The target was a DUF192 domain-containing protein from Candidatus Atribacteria bacterium RBG_16_35_8: MNLIEKTSKELIAAEVIEANTFFDKLFGLITRRRLRDREGFLIENCNGIHTFWMRYSIDVVFLDKKNQVLAIYYGIKPFRATPFIKNAFFVLEFNSGTIEKTSLMPGDLISFES

The starting binder was this nanobody, numbered sequentially along its chain: EVQLVESGGGVVQPGRSLRLSCAASGFTLSYRSMHWVRQAPGKGLEWIGNIWKNGKTNYNPSLKSLVTISRDDSTNTLYLQMNSLRAEDTAIYYCARAFLVRPDGPRAEFDYWGKGTLVTVSS

Predicted complex (target, then binder):
């Protein structure tokens, strides 16, 4: 499943790993292997995240229910938390440095394509 | 190592124009939202404006007729053009790189700042 910026058709990630269990949603990437550079981690029903116990920095993108980008955090360090982001419904997590190499900006629309 | 170095400040007469530069190293300037902020003597920080990855700019409404932000990707340099300078524009001017970006430019949070460059508008 590809993650695409809808207007430019830019490939943001070649594979999206979904948080499917309560455990995955609660802990995010803490208990999982480190993402590959082409991967994103998707959490649904989420409007804030923490990086407690993580061993590396991540990029974080908040989306609303219509997949519009509400906020981008570049390189959140371990042992941090974001505030709750108003209207956020999805969270995407990436290896640090991933999003800055893309054209992605607040207000952009995202699509998930197979 | 990320570095931001402002230059171009100095003493300038009222009514004149001045262009400030911010040389960036350790990252590609056009991949991030870049901001200008100033601090007048004895005052708090005042946001001037920003330039987005796509080149779109936003300005503080009180300053938008007086300032223009641009960048040169080939030299990795950010610019602030200021026109019709007044004594009240005397300040230290900083460039800053956003860490958190939202559609609302003034609500950005910054992870790196320059040392600042002093502009003095004086007869």
């Amino acid at each position: 499943m590809n993650l695409i910026e809808k207007t430019s058709k830019e490939l943001i990630a070649a594979e999206v790993i979904e948080a499917n269990t309560f455990f995955d949603k609660l802990f995010g990437l803490i208990t999982r292997r480190r993402l590959r550079d082409r991967e994103g981690f998707l959490i649904e029903n989420c409007n804030g995240i923490h990086t407690f116990w993580m061993r590396y920095s991540i990029d974080v993108v908040f989306l609303d229910k219509k997949n519009q980008v509400l906020a981008i955090y570049y390189g959140i360090k371990p042992f941090r938390a974001t505030p709750f982001i108003k209207n956020a419904f999805f969270v995407l997590e990436f290896n640090s440095g991933t999003i800055e190499k893309t054209s992605l900006m607040p207000g952009d629309l995202i699509s998930f394509e197979s | 190592e990320v570095q931001l170095v402002e230059s171009g400040g100095g003493v300038v007469q009222p009514g004149r124009s001045l262009r400030l530069s911010c040389a960036a190293s350790g990252f590609t300037l056009s991949y991030r939202s870049m901001h200008w902020v100033r601090q007048a003597p004895g005052k708090g920080l005042e946001w001037i404006g920003n330039i987005w990855k796509n080149g779109k700019t936003n300005y503080n409404p009180s300053l938008k007729s007086l300032v223009t932000i641009s960048r040169d990707d080939s030299t990795n340099t950010l610019y602030l053009q200021m026109n019709s300078l007044r004594a009240e524009d005397t300040a230290i001017y900083y460039c800053a790189r956003a860490f958190l970006v939202r559609p609302d430019g003034p609500r950005a949070e910054f992870d790196y700042w320059g040392k600042g460059t002093l502009v003095t508008v004086s007869s």

All structures and binding changes here were computed predictions, not measurements.

We began with Y31R/R102M, and scoring suggested better binding to the target. In the binder's CDR1, Tyr31 had rested against target Glu100 and Lys101; Arg31 kept only Glu100. In CDR3, Arg102 had grazed several target residues, whereas Met102 settled against Ala71. Binder Lys53 also gained contact with target Glu100. Neither edit could be credited alone, and the pair became the reference, the design to beat.

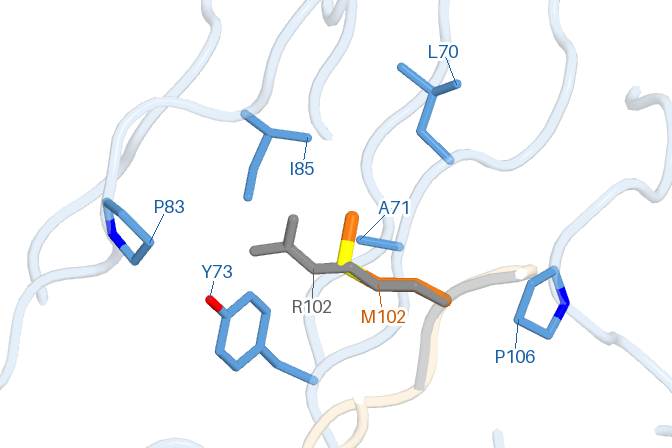
R102M near target Leu70, Ala71 and Ile85, with the old side chain gray, the new one orange and target residues blue. The close-ups each come from a single predicted structure, whose polar contacts are dashed; the text counts only contacts that most of the models share.

Next came R31K, whose predicted affinity trailed that of the reference. Lysine kept the positive charge and the contact with target Glu100, although binder Lys53 lost touch with that glutamate. So small a change offered no clear explanation, and Arg31 stayed.

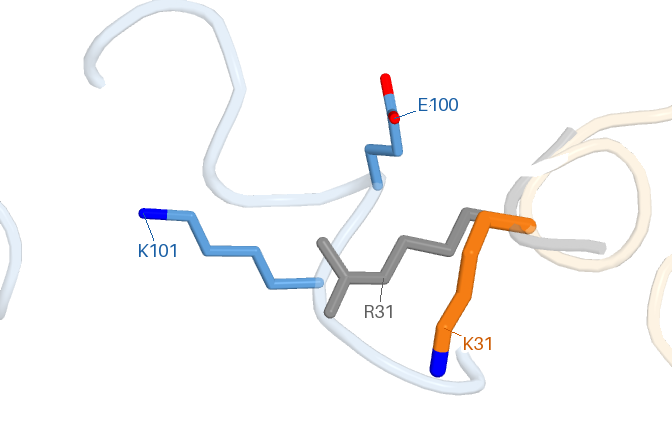
R31K beside target Glu100 and Lys101.

The R32D/V101Y variant was likely to bind far less avidly than the reference. It could not be placed reliably on the target. Binder Arg32 had formed a salt bridge with target Glu100, which aspartate might repel. Binder Val101 had nestled among target Ile72, Tyr74 and Pro106, where tyrosine might be too bulky. Either edit could have been responsible.

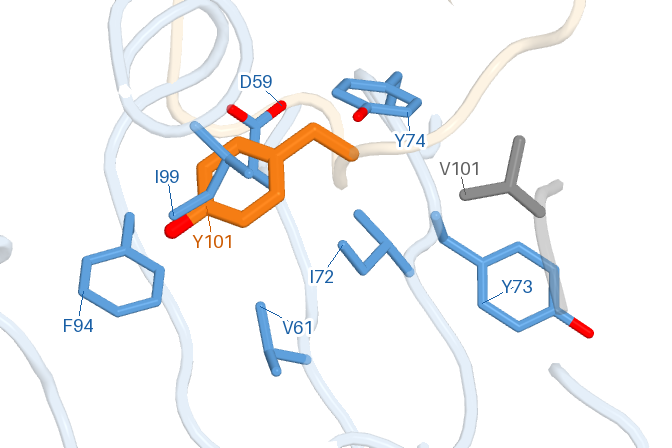
V101Y laid onto the earlier pose, near target Ile72, Tyr73 and Tyr74.

Scoring L100K suggested poorer binding. The CDR3 leucine had lain against target Tyr73; lysine kept that contact and added a hydrogen bond, while binder Lys53 lost target Glu100. Perhaps the new bond did not repay the cost of drawing a charged group partly out of water.

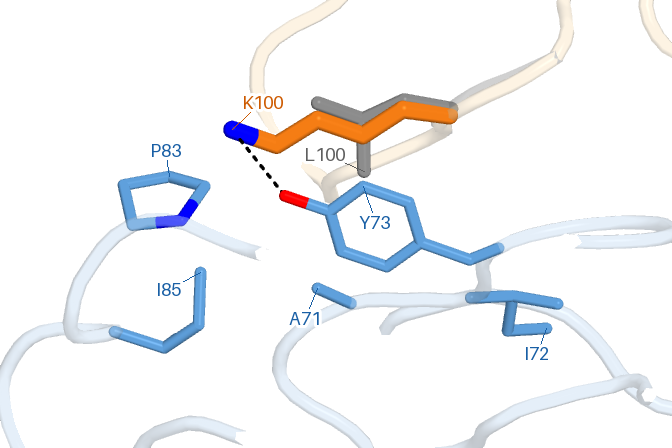
L100K near target Tyr73, Pro83 and Ile85.

With F99V, the predicted affinity exceeded that of the reference. This CDR3 position gave up target Ile76 but still met Tyr73 and Tyr74 and kept its backbone hydrogen bond to Tyr74. Binder Leu100 now reached target Pro83, although binder Lys53 lost target Glu100. The smaller side chain may have let the loop settle differently, and Val99 was carried forward.

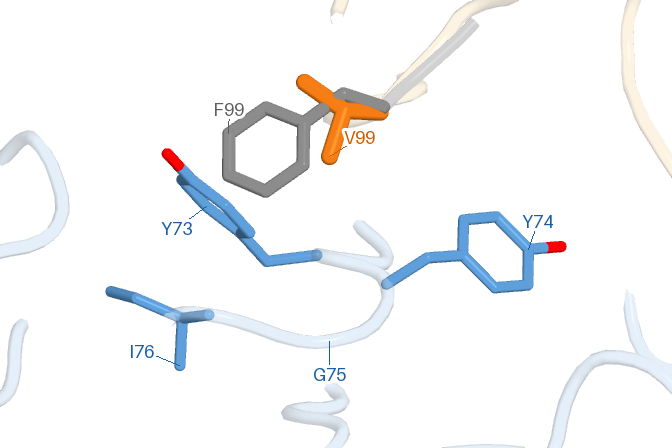
F99V beside target Tyr73, Tyr74 and Ile76.

The V101A variant was expected to bind less avidly than this new reference. Alanine preserved the backbone hydrogen bond to target Ile72 and the contact with Pro106, but lost valine's packing against Ile72 and Tyr74. It probably left this hydrophobic spot underfilled, despite a new hydrogen bond from binder Glu109 to target Tyr73.

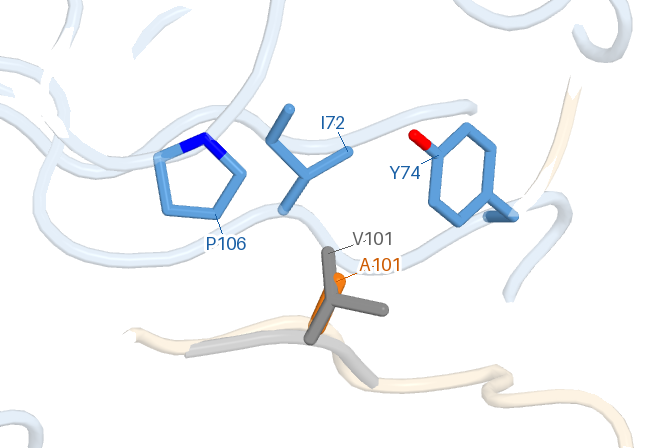
V101A among target Ile72, Tyr74 and Pro106.

For R32E/M102L, scoring suggested much poorer binding. No dependable complex emerged. Binder Met102 only skimmed the target in the reference model, so suspicion fell on replacing Arg32 with an acid opposite target Glu100, though this round did not separate the edits.

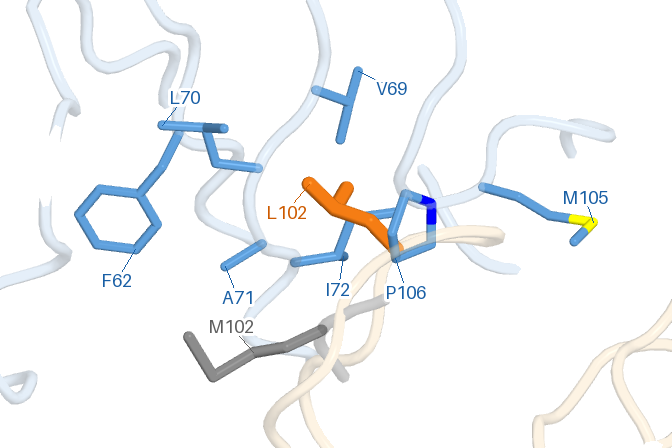
M102L laid onto the earlier pose, near target Leu70, Ala71 and Pro106.

The computed affinity of K53S/V99M fell far below that of the reference. In CDR2, Lys53 had donated hydrogen bonds to the backbone of target Ile99, Thr102 and Leu104, where a helix gave way to a loop. Serine merely brushed target Ser103. Binder Met99 kept the backbone bond to target Tyr74, while binder Val101 lost its packing against target Ile72. Losing the lysine's bonds seemed the likeliest cause, without proof from a paired edit.

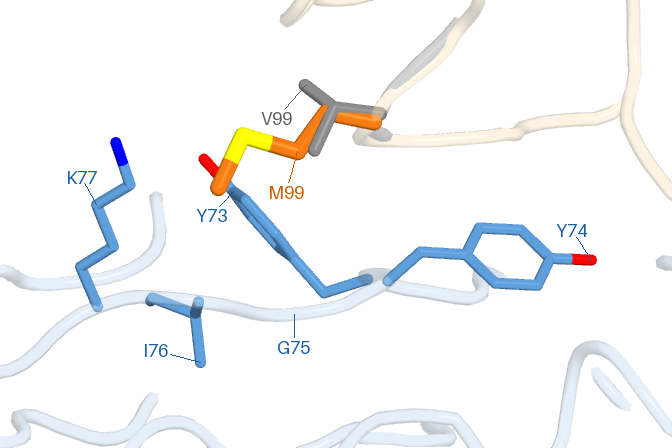
V99M beside target Tyr73, Tyr74 and Ile76.

The R32W/V99F variant was likely to bind much less avidly than the reference. Tryptophan still touched target Tyr74 and Glu100, but a hydrogen bond replaced the salt bridge. Binder Phe99 kept its backbone bond, while Leu100 lost target Pro83. The missing charge plausibly mattered, although this round also undid an earlier favorable edit.

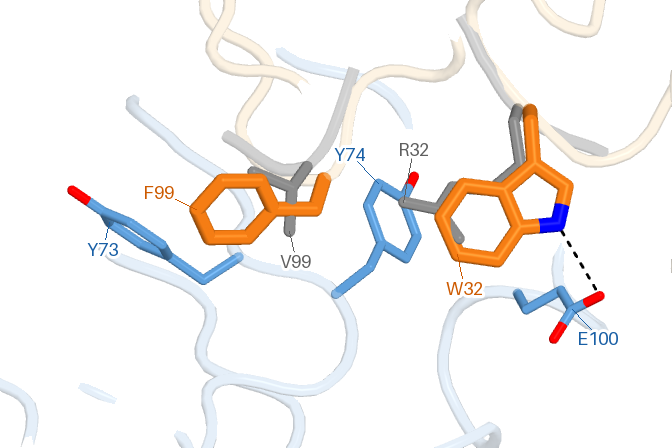
V99F and R32W with target Tyr73, Tyr74 and Glu100.

Scoring P106A, in the binder's CDR3, suggested better binding. Neither proline nor alanine made lasting contact with the target, and binder Val101 actually lost target Tyr74, so the contacts did not explain the gain. Removing proline's ring may have relaxed the loop's backbone. Ala106 joined the reference.

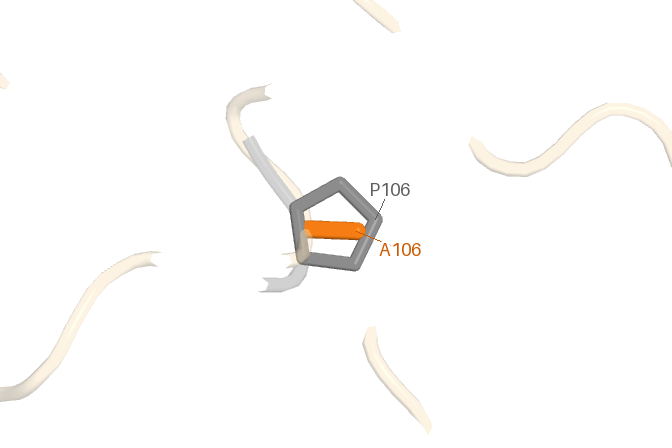
P106A in the binder, with no target residue near enough to draw.

The predicted affinity of K53D/M102R trailed the reference by a wide margin. The model found no convincing placement. Binder position 102 had simply regained its original arginine at the fringe of the interface. Aspartate at 53, however, could not donate lysine's hydrogen bonds and would face the target's carbonyl oxygens with a negative charge, making it the stronger suspect.

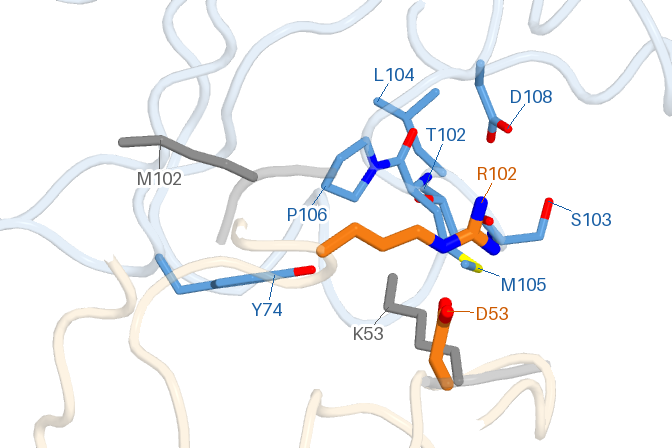
K53D and M102R laid onto the earlier pose, near target Thr102, Leu104 and Pro106.

The R31Q variant was likely to bind about as well as the reference. Neutral glutamine leaned on target Glu100 as arginine had, suggesting that a positive charge was dispensable here. The reference kept Arg31.

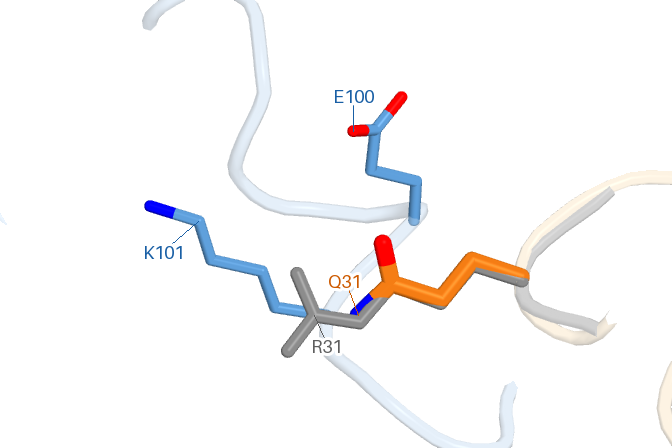
R31Q beside target Glu100 and Lys101.

Scoring R31Y suggested essentially unchanged binding. The restored tyrosine also met target Glu100, and binder Lys53 added a hydrogen bond to that residue's backbone. This hinted that R102M had mattered more in the first round, though the binder had changed since then. Arg31 again stayed.

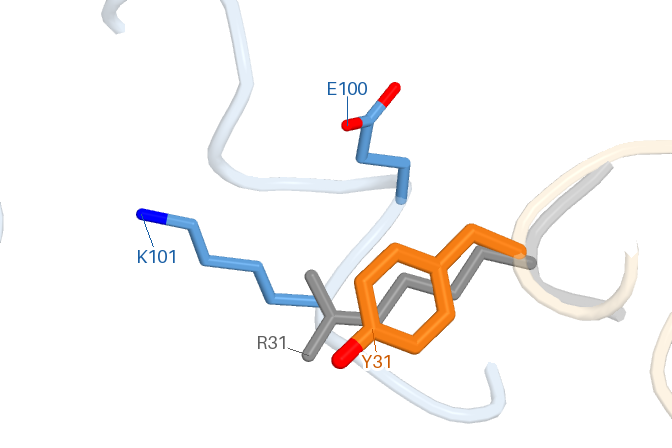
R31Y beside target Glu100 and Lys101.

The modelled affinity of V99D roughly equalled that of the reference. Like valine, aspartate touched target Tyr73 and made the backbone hydrogen bond with Tyr74. Tolerance of even an acid suggested that this position worked largely through its main chain. Val99 was retained.

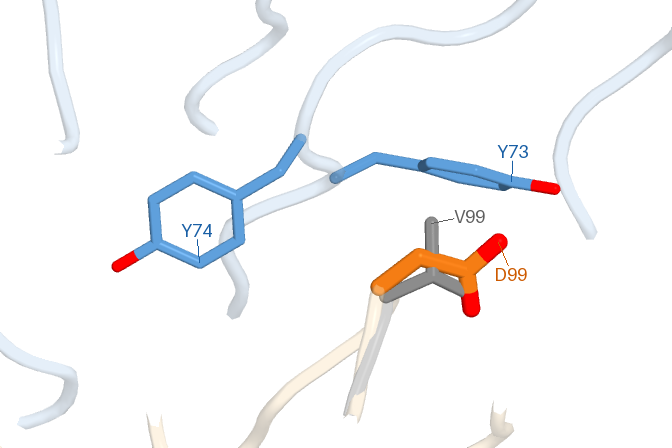
V99D beside target Tyr73 and Tyr74.

The V99F/G105P variant was expected to bind about as avidly as the reference. Phenylalanine added contacts with target Tyr74 and Ile76, while binder Leu100 lost target Pro83, possibly an even trade. Binder position 105 had no persistent contact as glycine or proline. Neither edit was kept.

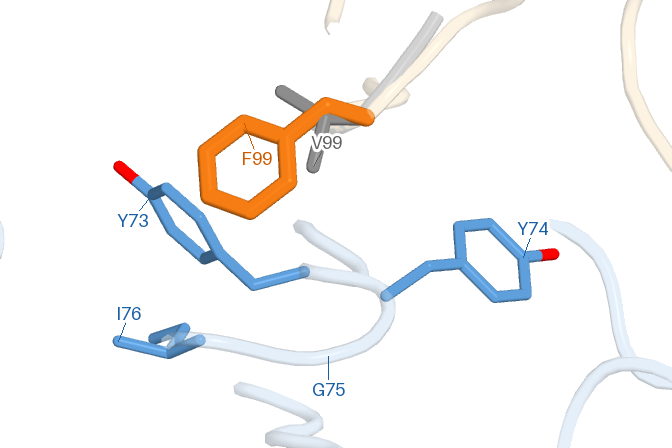
V99F beside target Tyr73, Tyr74 and Ile76.

For L100F, scoring pointed to far poorer binding. The ring kept leucine's partners, target Tyr73 and Pro83, and added Ala71 and Ile85. Binder Val99, Pro103 and Glu109 gained contacts too, but Val101 stopped packing against target Ile72. The extra bulk may have shifted CDR3 out of its best fit, so touching more of the target was no guarantee of improvement.

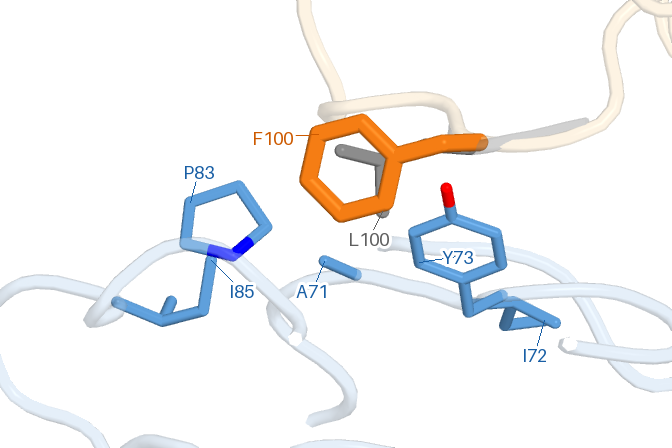
L100F among target Ala71, Tyr73, Pro83 and Ile85.

The affinity predicted for K53E lay far below that of the reference. Glutamate formed a hydrogen bond to target Tyr74, but lost the backbone bonds to Ile99, Thr102 and Leu104 and the contacts with Glu100 and Met105. This edit isolated binder position 53, supporting the idea that the carbonyls at the helix end favored a positively charged donor.

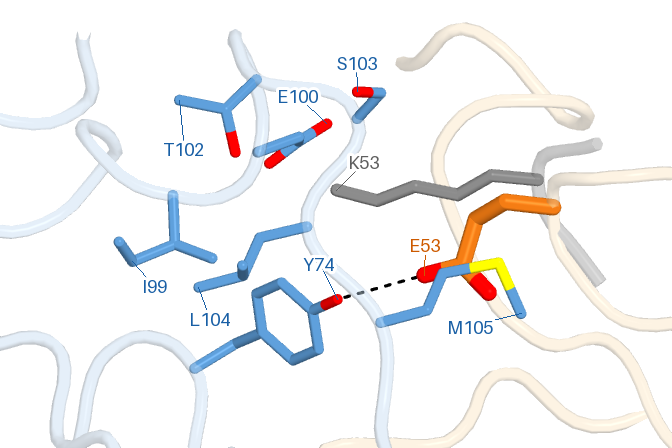
K53E near target Tyr74, Ile99, Thr102 and Leu104.

On its own, V99F was likely to bind about as well as the reference. The ring again gained target Tyr74 and Ile76 as binder Leu100 lost target Pro83. Valine stayed, but its earlier advantage did not reappear with Ala106 in the binder. The result also pointed, tentatively, to R32W as the main liability in R32W/V99F.

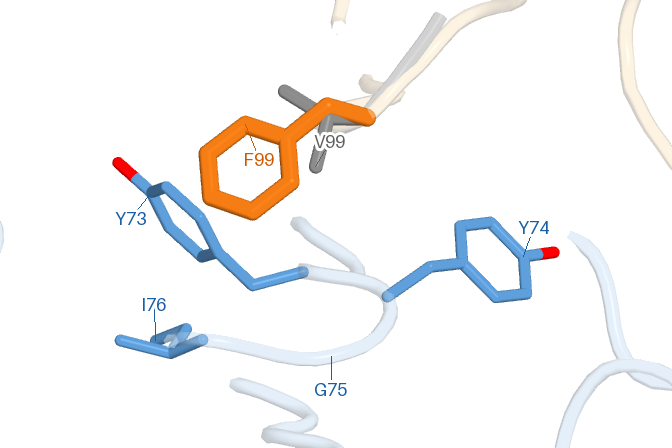
V99F near target Tyr73, Tyr74, Gly75 and Ile76.

Scoring K53Y suggested much poorer binding. Tyrosine lay against target Ser103, Leu104 and Met105 and bonded to the backbone of Ser103, while binder Arg31 gained bonds to the backbone of target Glu100 and Lys101. Apparently none of this replaced lysine's ammonium group, which could serve several carbonyls at once.

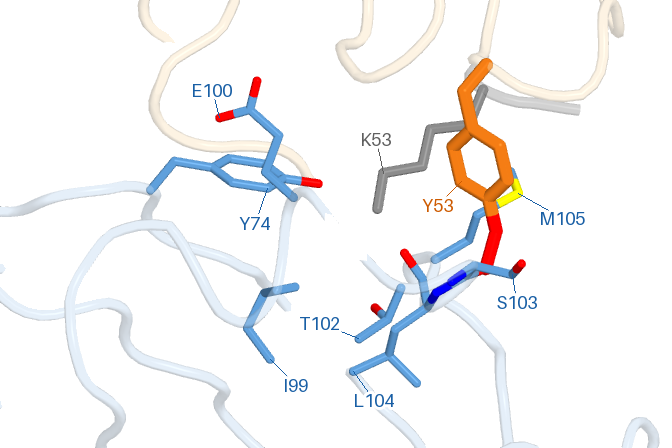
K53Y near target Ile99, Thr102, Ser103, Leu104 and Met105.

The best design carried Y31R/F99V/R102M/P106A, had a confidently modelled interface and was predicted to bind far better than the start: EVQLVESGGGVVQPGRSLRLSCAASGFTLSRRSMHWVRQAPGKGLEWIGNIWKNGKTNYNPSLKSLVTISRDDSTNTLYLQMNSLRAEDTAIYYCARAVLVMPDGARAEFDYWGKGTLVTVSS

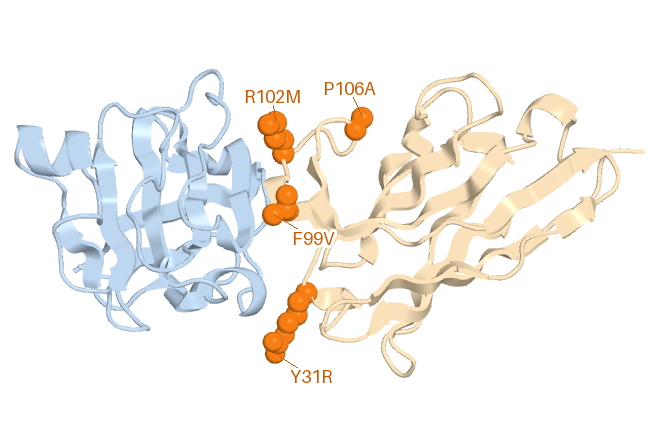
The final complex, with the target pale blue, the binder pale orange and side chains that differ from the start as orange spheres.

So what did this target want? Most clearly, the predictions favored a lysine at binder position 53, bonding to the backbone of target Ile99, Thr102 and Leu104. They also favored binder Arg32 opposite target Glu100, though it was only ever replaced in paired edits. Binder Trp52, Asn54 and Pro103 covered the target's Met105 and Pro106 patch but went untested.

In CDR3, the predictions favored backbone pairing from positions 99 and 101 to target Tyr74 and Ile72, with medium-sized hydrophobic side chains at binder Leu100 and Val101. Binder positions 31 and 99 accepted varied residues, alanine was preferred to proline at 106, and Met102 was kept without its effect being isolated. The things to avoid were replacing Lys53 or Arg32, putting lysine at 31, placing lysine or phenylalanine at 100, and shrinking Val101.